# Shaping a minibinder for a Vibrionaceae carrier domain

A serine flanked by aspartate and leucine marks the binding site on this target, a carrier domain-containing protein from Vibrionaceae. In carrier domains, the serine of this motif typically bears the phosphopantetheine arm.

Target sequence: MFSVIVEIISKIKNDPSLIKIATPESHLIEDLNLDSLDIIDFLLELEVAFDLKFDFDKIDFSMMESIHALQAFIEQEKERSATA

The starting design was a three-helix minibinder of 93 residues: NSAAAKRARFRRIKRRFEPRREEAEAYLRRALAARGLSIEELSGDELRAFVAGLFREVADERLSARERGEPVSEKESSLVAPAFLYFLLEESQ

Predicted complex (target, then binder):
């Protein structure tokens, strides 16, 4: 999951060096420099990659704090989708 | 990773979105007014749900336009995205 997420970010930022720089602790906004428009496109790419429809009402800022936090959110959304 | 570092980071991020706050609020007020509502009539949870709905609409339109090979409207995206992030930031306080 980590490598898929970082590949998406590097594509959006057009910066392949992010594949080697990013860590599970990287902050999506400050460390990886996603702006507000990037975040829209990023969430869309995640929905496509993981075949999900996120409940945006359930997103909070803590999921942006690290790639690890984002992975936990994606796993939570996968479980919700499986029980629907 | 220290608590002081996290607090400083939070303040820097909040400052990054502050220049767009007035525009995002004006957009939200217009969108609510179109439905006969004012921002003061909504609870925090209701307002969050409304903003999340706007964000979903903008996201879906961007995907649809991209699939058709058409340009997307950046004006609405540039207002809704910071509004959504602003509410996420406010709730994390």
């Amino acid at each position: 999951m980590f490598s898929v997420i970082v590949e998406i970010i590097s594509k959006i930022k057009n910066d392949p060096s992010l594949i080697k720089i990013a860590t599970p602790e990287s902050h999506l906004i400050e460390d990886l420099n996603l702006d507000s428009l990037d975040i829209i496109d990023f969430l869309l790419e995640l929905e496509v990659a993981f075949d999900l429809k996120f409940d945006f009402d359930k997103i909070d800022f803590s999921m942006m704090e690290s790639i690890h936090a984002l992975q936990a959110f994606i796993e939570q959304e996968k479980e919700r989708s499986a029980t629907a | 990773n220290s608590a002081a570092a996290k607090r400083a980071r939070f303040r820097r991020i909040k400052r990054r979105f502050e220049p767009r706050r007035e525009e995002a609020e004006a957009y939200l007020r217009r969108a609510l007014a179109a439905r006969g509502l004012s921002i003061e009539e909504l609870s925090g949870d209701e307002l969050r749900a409304f903003v999340a709905g706007l964000f979903r609409e903008v996201a879906d339109e961007r995907l649809s336009a991209r699939e058709r090979g058409e340009p997307v409207s950046e004006k609405e995206s540039s207002l809704v995205a910071p509004a959504f992030l602003y509410f996420l930031l406010e709730e994390s306080q």

All structures and effects described here were computed, and none was measured.

## 1. Arg16 to Gln and Ser77 to Asp

The first mutant was predicted to bind less tightly than the starting design and was set aside. Binder Arg16, in helix 1, had rested against the target's Ile29 and hydrogen-bonded to its backbone, while Ser77, in helix 3, had only grazed the target. The shorter glutamine may have failed to reach that backbone, but the mutant could not be placed reliably.

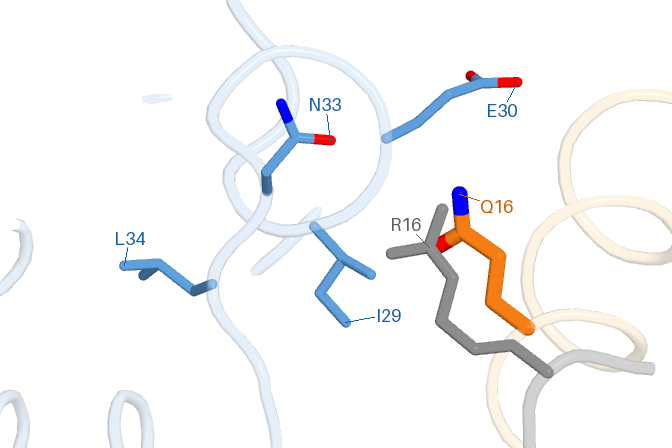
Arg16 to Gln near target Ile29, Glu30 and Asn33, with the old side chain gray, the new one orange and target residues blue. Here and below, any dashes link polar atoms that lie close in one sampled model; the description keeps to bonds found in a majority of the models.

## 2. Phe17 to Trp and Arg48 to Tyr

This mutant's predicted grip was far looser, and it was discarded. Binder Phe17 had touched the target's Ile29. Arg48, in helix 2, had formed a salt bridge with target Asp57 and hydrogen bonds to the backbone of Asp57 and Ile59. Tyrosine cannot supply that charge, a plausible cost, although no dependable pose emerged to confirm it.

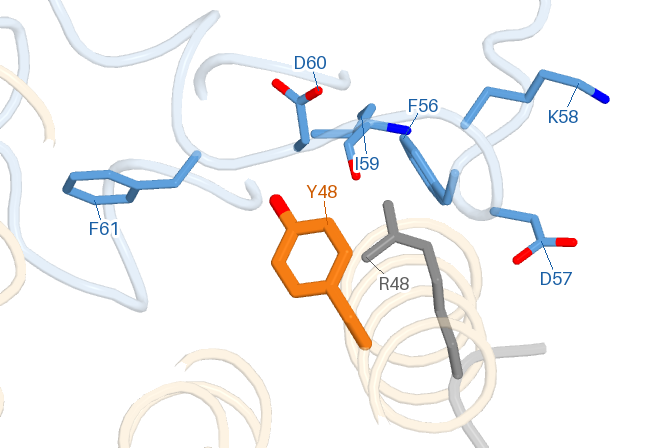
Arg48 to Tyr, laid onto the earlier design's pose, near target Asp57 and Ile59.

## 3. Phe10 to Asn and Ala59 to Val

These mutations strengthened predicted binding, giving a new best design. In helix 2, Val59 kept the alanine's contact with target Leu44 and also reached Phe56, while binder Leu85 gained target Met64. Asn10 only brushed target Phe61, against which the phenylalanine had rested. Fuller hydrophobic packing by valine may have outweighed that loss.

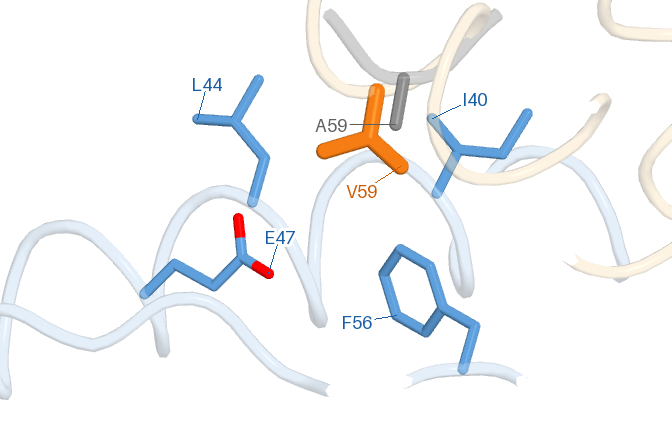
Ala59 to Val beside target Ile40, Leu44 and Phe56.

## 4. Ile13 to Thr and Phe55 to Asp

This mutant was expected to bind far less tightly than the best design so far and was dropped. Binder Ile13 had contacted target Ile29 and Phe61, and Phe55 had covered target Ile40, Leu43 and Phe56. No reliable pose remained. Both replacements were more polar, and burying aspartate among hydrophobic side chains would probably be especially costly.

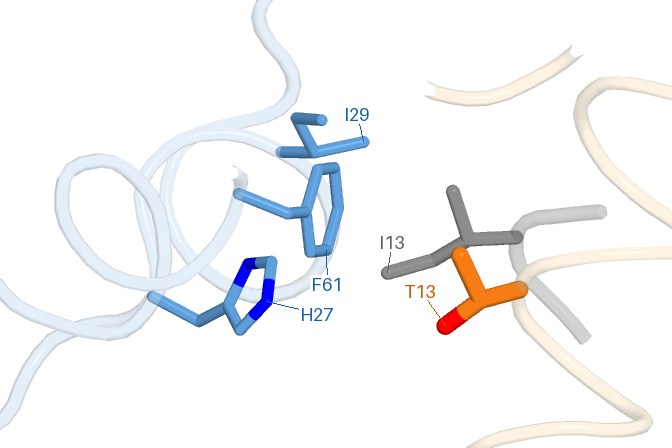
Ile13 to Thr, laid onto the earlier design's pose, near target His27, Ile29 and Phe61.

## 5. Pro82 to Thr and Phe84 to Trp

The modelled grip tightened, and both helix 3 mutations were kept. Binder Phe84 had touched only target Phe56. Tryptophan reached Leu43, Ile59 and Met64 as well and hydrogen-bonded to the Phe56 backbone, as its larger ring and NH group allow. Thr82 had less contact with target Ser36 than proline had, so tryptophan seemed the likelier contributor.

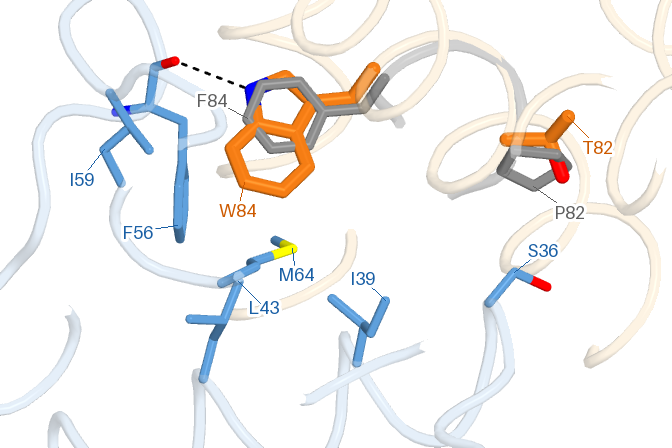
Phe84 to Trp and Pro82 to Thr, with target Ser36, Leu43, Phe56, Ile59 and Met64.

## 6. Glu74 to Asp and Ser78 to Glu

This pair strengthened computed binding and was carried forward. Binder Asp74 preserved a contact with target Leu37, whereas Glu78 gave up the serine's hydrogen bond to target Ser36. Binder Thr82 now bonded to Ser36 instead, and Leu63 reached target Val48. Other contacts were lost, so the cause of the gain was unclear.

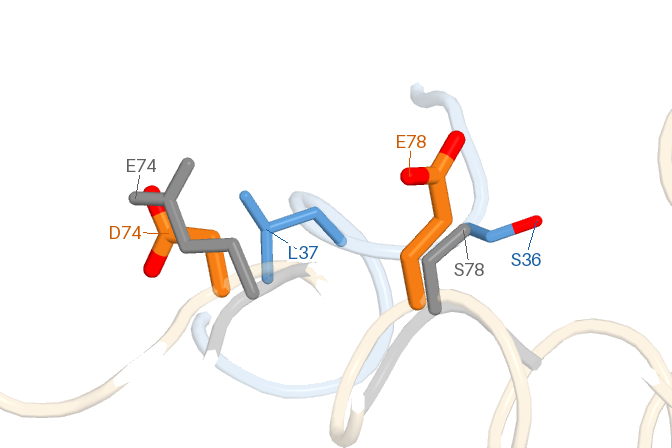
Ser78 to Glu and Glu74 to Asp near target Ser36 and Leu37.

## 7. Ala49 to Ser and Ser77 to Asp

Predicted affinity stayed about level with the best design so far, and the pair was not adopted. Binder Ser49, in helix 2, added a hydrogen bond to target Asp57. Asp77, like the serine, merely skimmed target Leu37 and Ile40. Its tolerance here suggested that losing Arg16 had hurt the first mutant, although the backgrounds differed.

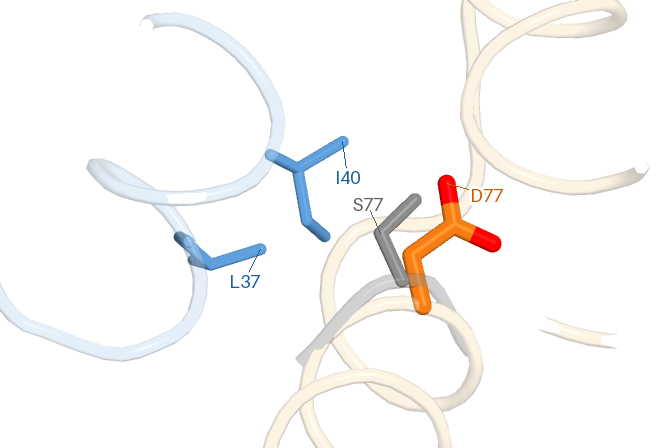
Ser77 to Asp near target Leu37 and Ile40.

## 8. Ala49 to Ser and Ser92 to Ala

The computed grip was tighter, making this the best design so far. Binder Ser49 again offered its hydroxyl to target Asp57, while position 92 remained at the fringe of target Phe61. Since the preceding mutant had the same bond without a gain, either Asp77 had offset its benefit or Ala92 helped here, perhaps by favoring the helix.

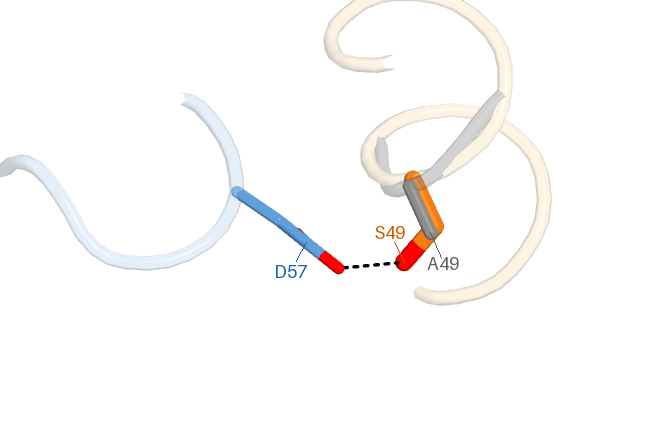
Ala49 to Ser beside target Asp57.

## 9. Ala52 to Arg, Arg56 to Lys and Ala81 to Val

These mutations greatly weakened predicted binding and were rejected. Binder Ala52 had fitted against target Phe56 and Asp57. Arg52 instead bonded to the backbone of Asp57 and Ile59, apparently displacing binder Arg48, which lost those bonds and its salt bridge.

Binder Lys56 kept the charge of arginine but lost its salt bridge to target Glu47, its bond to the Phe54 backbone and its contact with Phe56. Val81 added contacts with target Ile39 and Phe61, which evidently did not compensate.

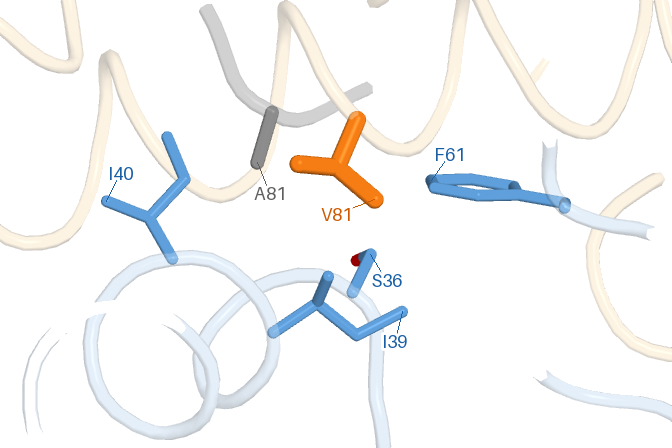
Ala81 to Val among target Ser36, Ile39, Ile40 and Phe61.

## 10. Leu63 to Phe and Arg66 to Gln

This mutant was modelled as binding less tightly and was not kept. In helix 2, Phe63 met the same target residues as leucine, Leu44 and Val48. Neutral Gln66 lost the arginine's salt bridge to target Glu45, the more evident explanation.

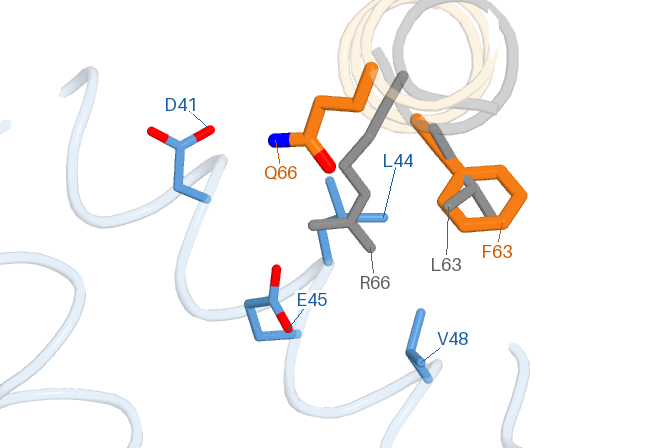
Leu63 to Phe and Arg66 to Gln near target Leu44, Glu45 and Val48.

## 11. Arg62 to Pro and Leu85 to Phe

The expected grip was far looser, and the mutant was discarded. Binder Arg62 had paired with target Asp41, and Leu85 had nestled against target Ser36, Ile39 and Met64. Proline removed a charge and could have distorted helix 2, while phenylalanine may have been too bulky. With no trustworthy pose, both explanations remained tentative.

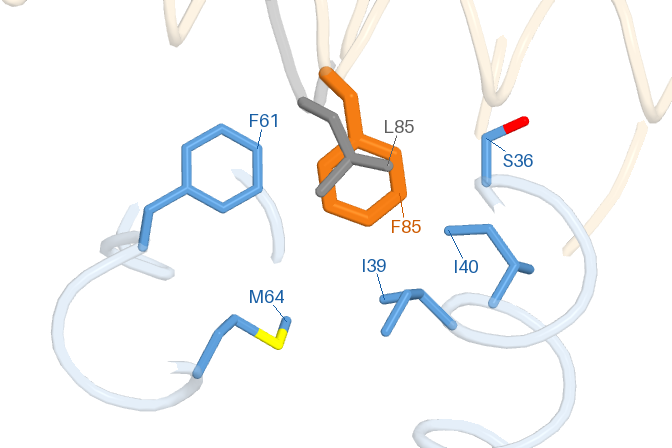
Leu85 to Phe near target Ser36, Ile39 and Met64.

## 12. Lys6 to Arg, Arg20 to Leu and Glu76 to Pro

Together these mutations strengthened predicted binding, and all were retained. Binder Arg6 formed a salt bridge with target Glu65, as lysine had. Positions 20 and 76 had no lasting target contact before or after. Binder Val59 and Ser77 gained target Ile40, and Phe17 gained target Asp35, hinting at a small change in seating that no single mutation explained.

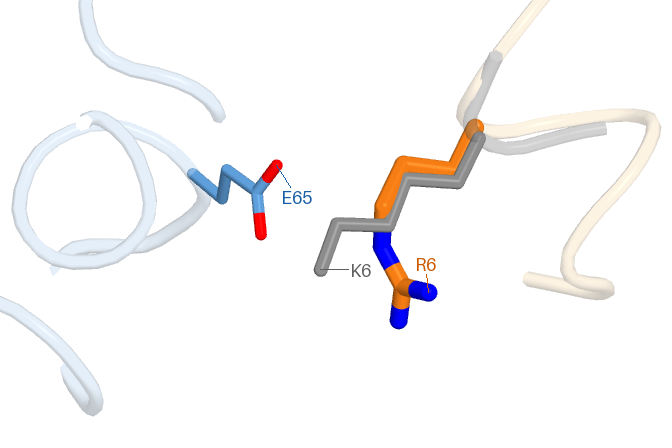
Lys6 to Arg beside target Glu65.

## 13. Gly44 to Asp and Tyr86 to Leu

This mutant was predicted to bind about as tightly as the best design so far, which stayed in place. Neither binder position consistently touched the target. Contacts elsewhere shifted in both directions, with binder Ile13 gaining target His27 and Glu30 while Val59 and Ser77 lost target Ile40.

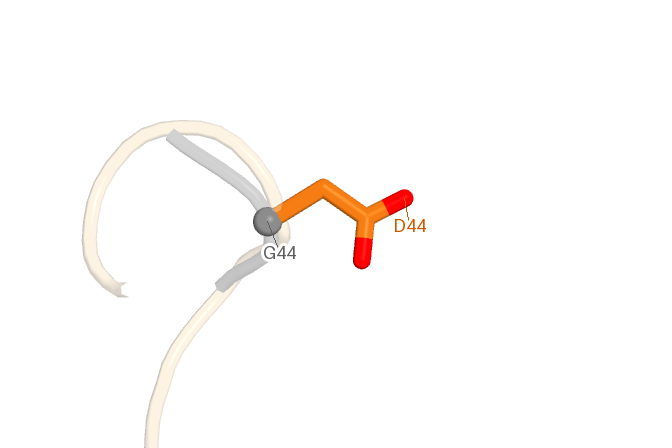
Gly44 to Asp, with no target residue close enough to draw.

## 14. Arg30 to Glu and Lys75 to Glu

The modelled grip loosened, and the pair was rejected. Neither binder position held a steady target contact, so direct interactions offered no explanation. Two reversals from positive to negative charge may have reduced long-range attraction to this acidic target.

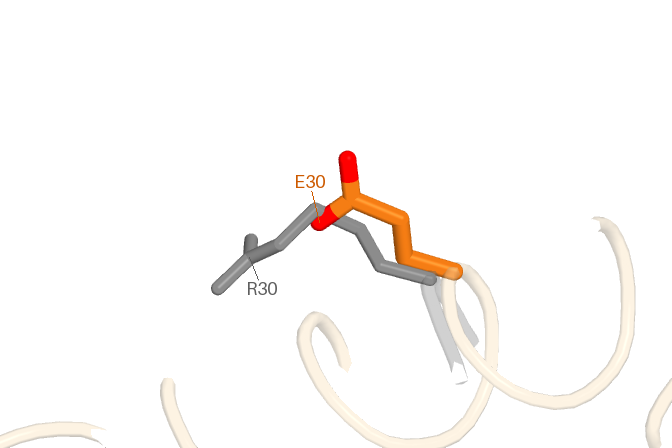
Arg30 to Glu, with no target residue near enough to appear.

## 15. Phe17 to Leu and Arg68 to Gly

These mutations left computed binding essentially unchanged and were not adopted. Binder Phe17 had lain against target Ile29, Asp35 and Ser36, whereas leucine only grazed Ser36. Position 68 stayed clear of the target. The aromatic contacts at position 17 thus appeared dispensable in this setting.

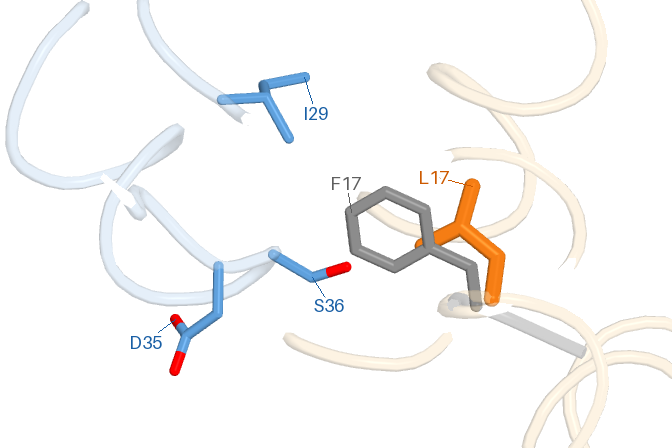
Phe17 to Leu near target Ile29, Asp35 and Ser36.

## 16. Arg56 to Gln and Leu88 to Tyr

This mutant was predicted to bind far less tightly and was discarded. Binder Gln56 still touched target Phe56 but lost the Glu47 salt bridge and the Phe54 backbone bond. Tyr88 kept contact with target Phe61, lost target Asp60 and gained a hydrogen bond to Glu65. Both mutants that replaced Arg56 fared much worse, suggesting that its guanidinium group mattered, though neither changed it alone.

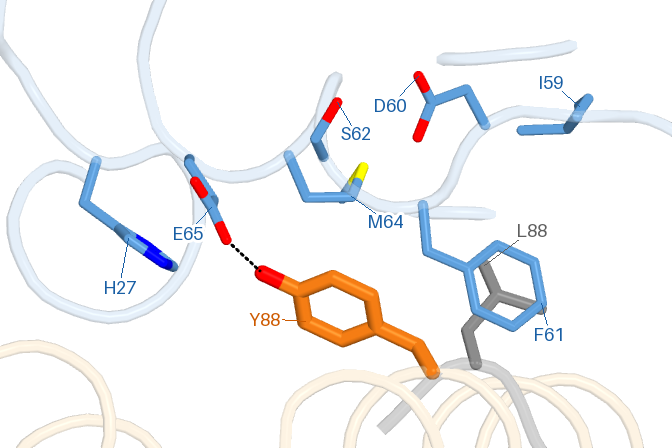
Leu88 to Tyr near target Asp60, Phe61 and Glu65.

## What the target favors

The best design overall was mutant 12, which also carried the mutations of mutants 3, 5, 6 and 8. Its modelled interface was confident, and its predicted binding was far stronger than that of the starting design.

Final sequence: NSAAARRARNRRIKRRFEPLREEAEAYLRRALAARGLSIEELSGDELRSFVAGLFREVVDERLSARERGEPVSDKPSELVATAWLYFLLEEAQ

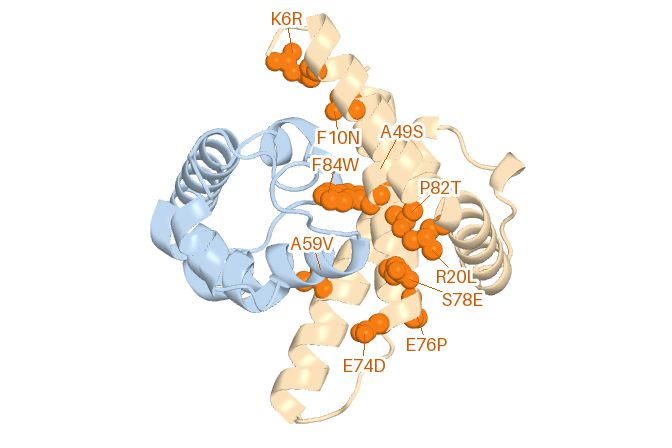
The final complex, with the target pale blue, the binder pale orange and side chains that differ from the start as orange spheres.

The predictions favored a hydrophobic center, with binder Phe55, Val59 and Trp84 covering the target patch formed by Ile40, Leu43, Leu44, Phe56, Ile59 and Met64. Aliphatic Ile13, Leu88 and Leu89 met target Phe61, and small Ala52 appeared to leave room for Arg48.

Around this center, they favored arginines facing target acids: binder Arg48 with Asp57, Arg56 with Glu47, Arg62 with Asp41 and Arg66 with Glu45. Binder Arg16 bonded to the backbone of target Ile29, and the hydroxyls of Ser49 and Thr82 suited target Asp57 and Ser36.

Because mutations always came in groups, individual roles remained inferences. On that basis, the predictions argued against polar residues in the hydrophobic center, bulk at position 52, proline within helix 2, acids in place of basic surface residues, and replacing the interface arginines, even with lysine at position 56.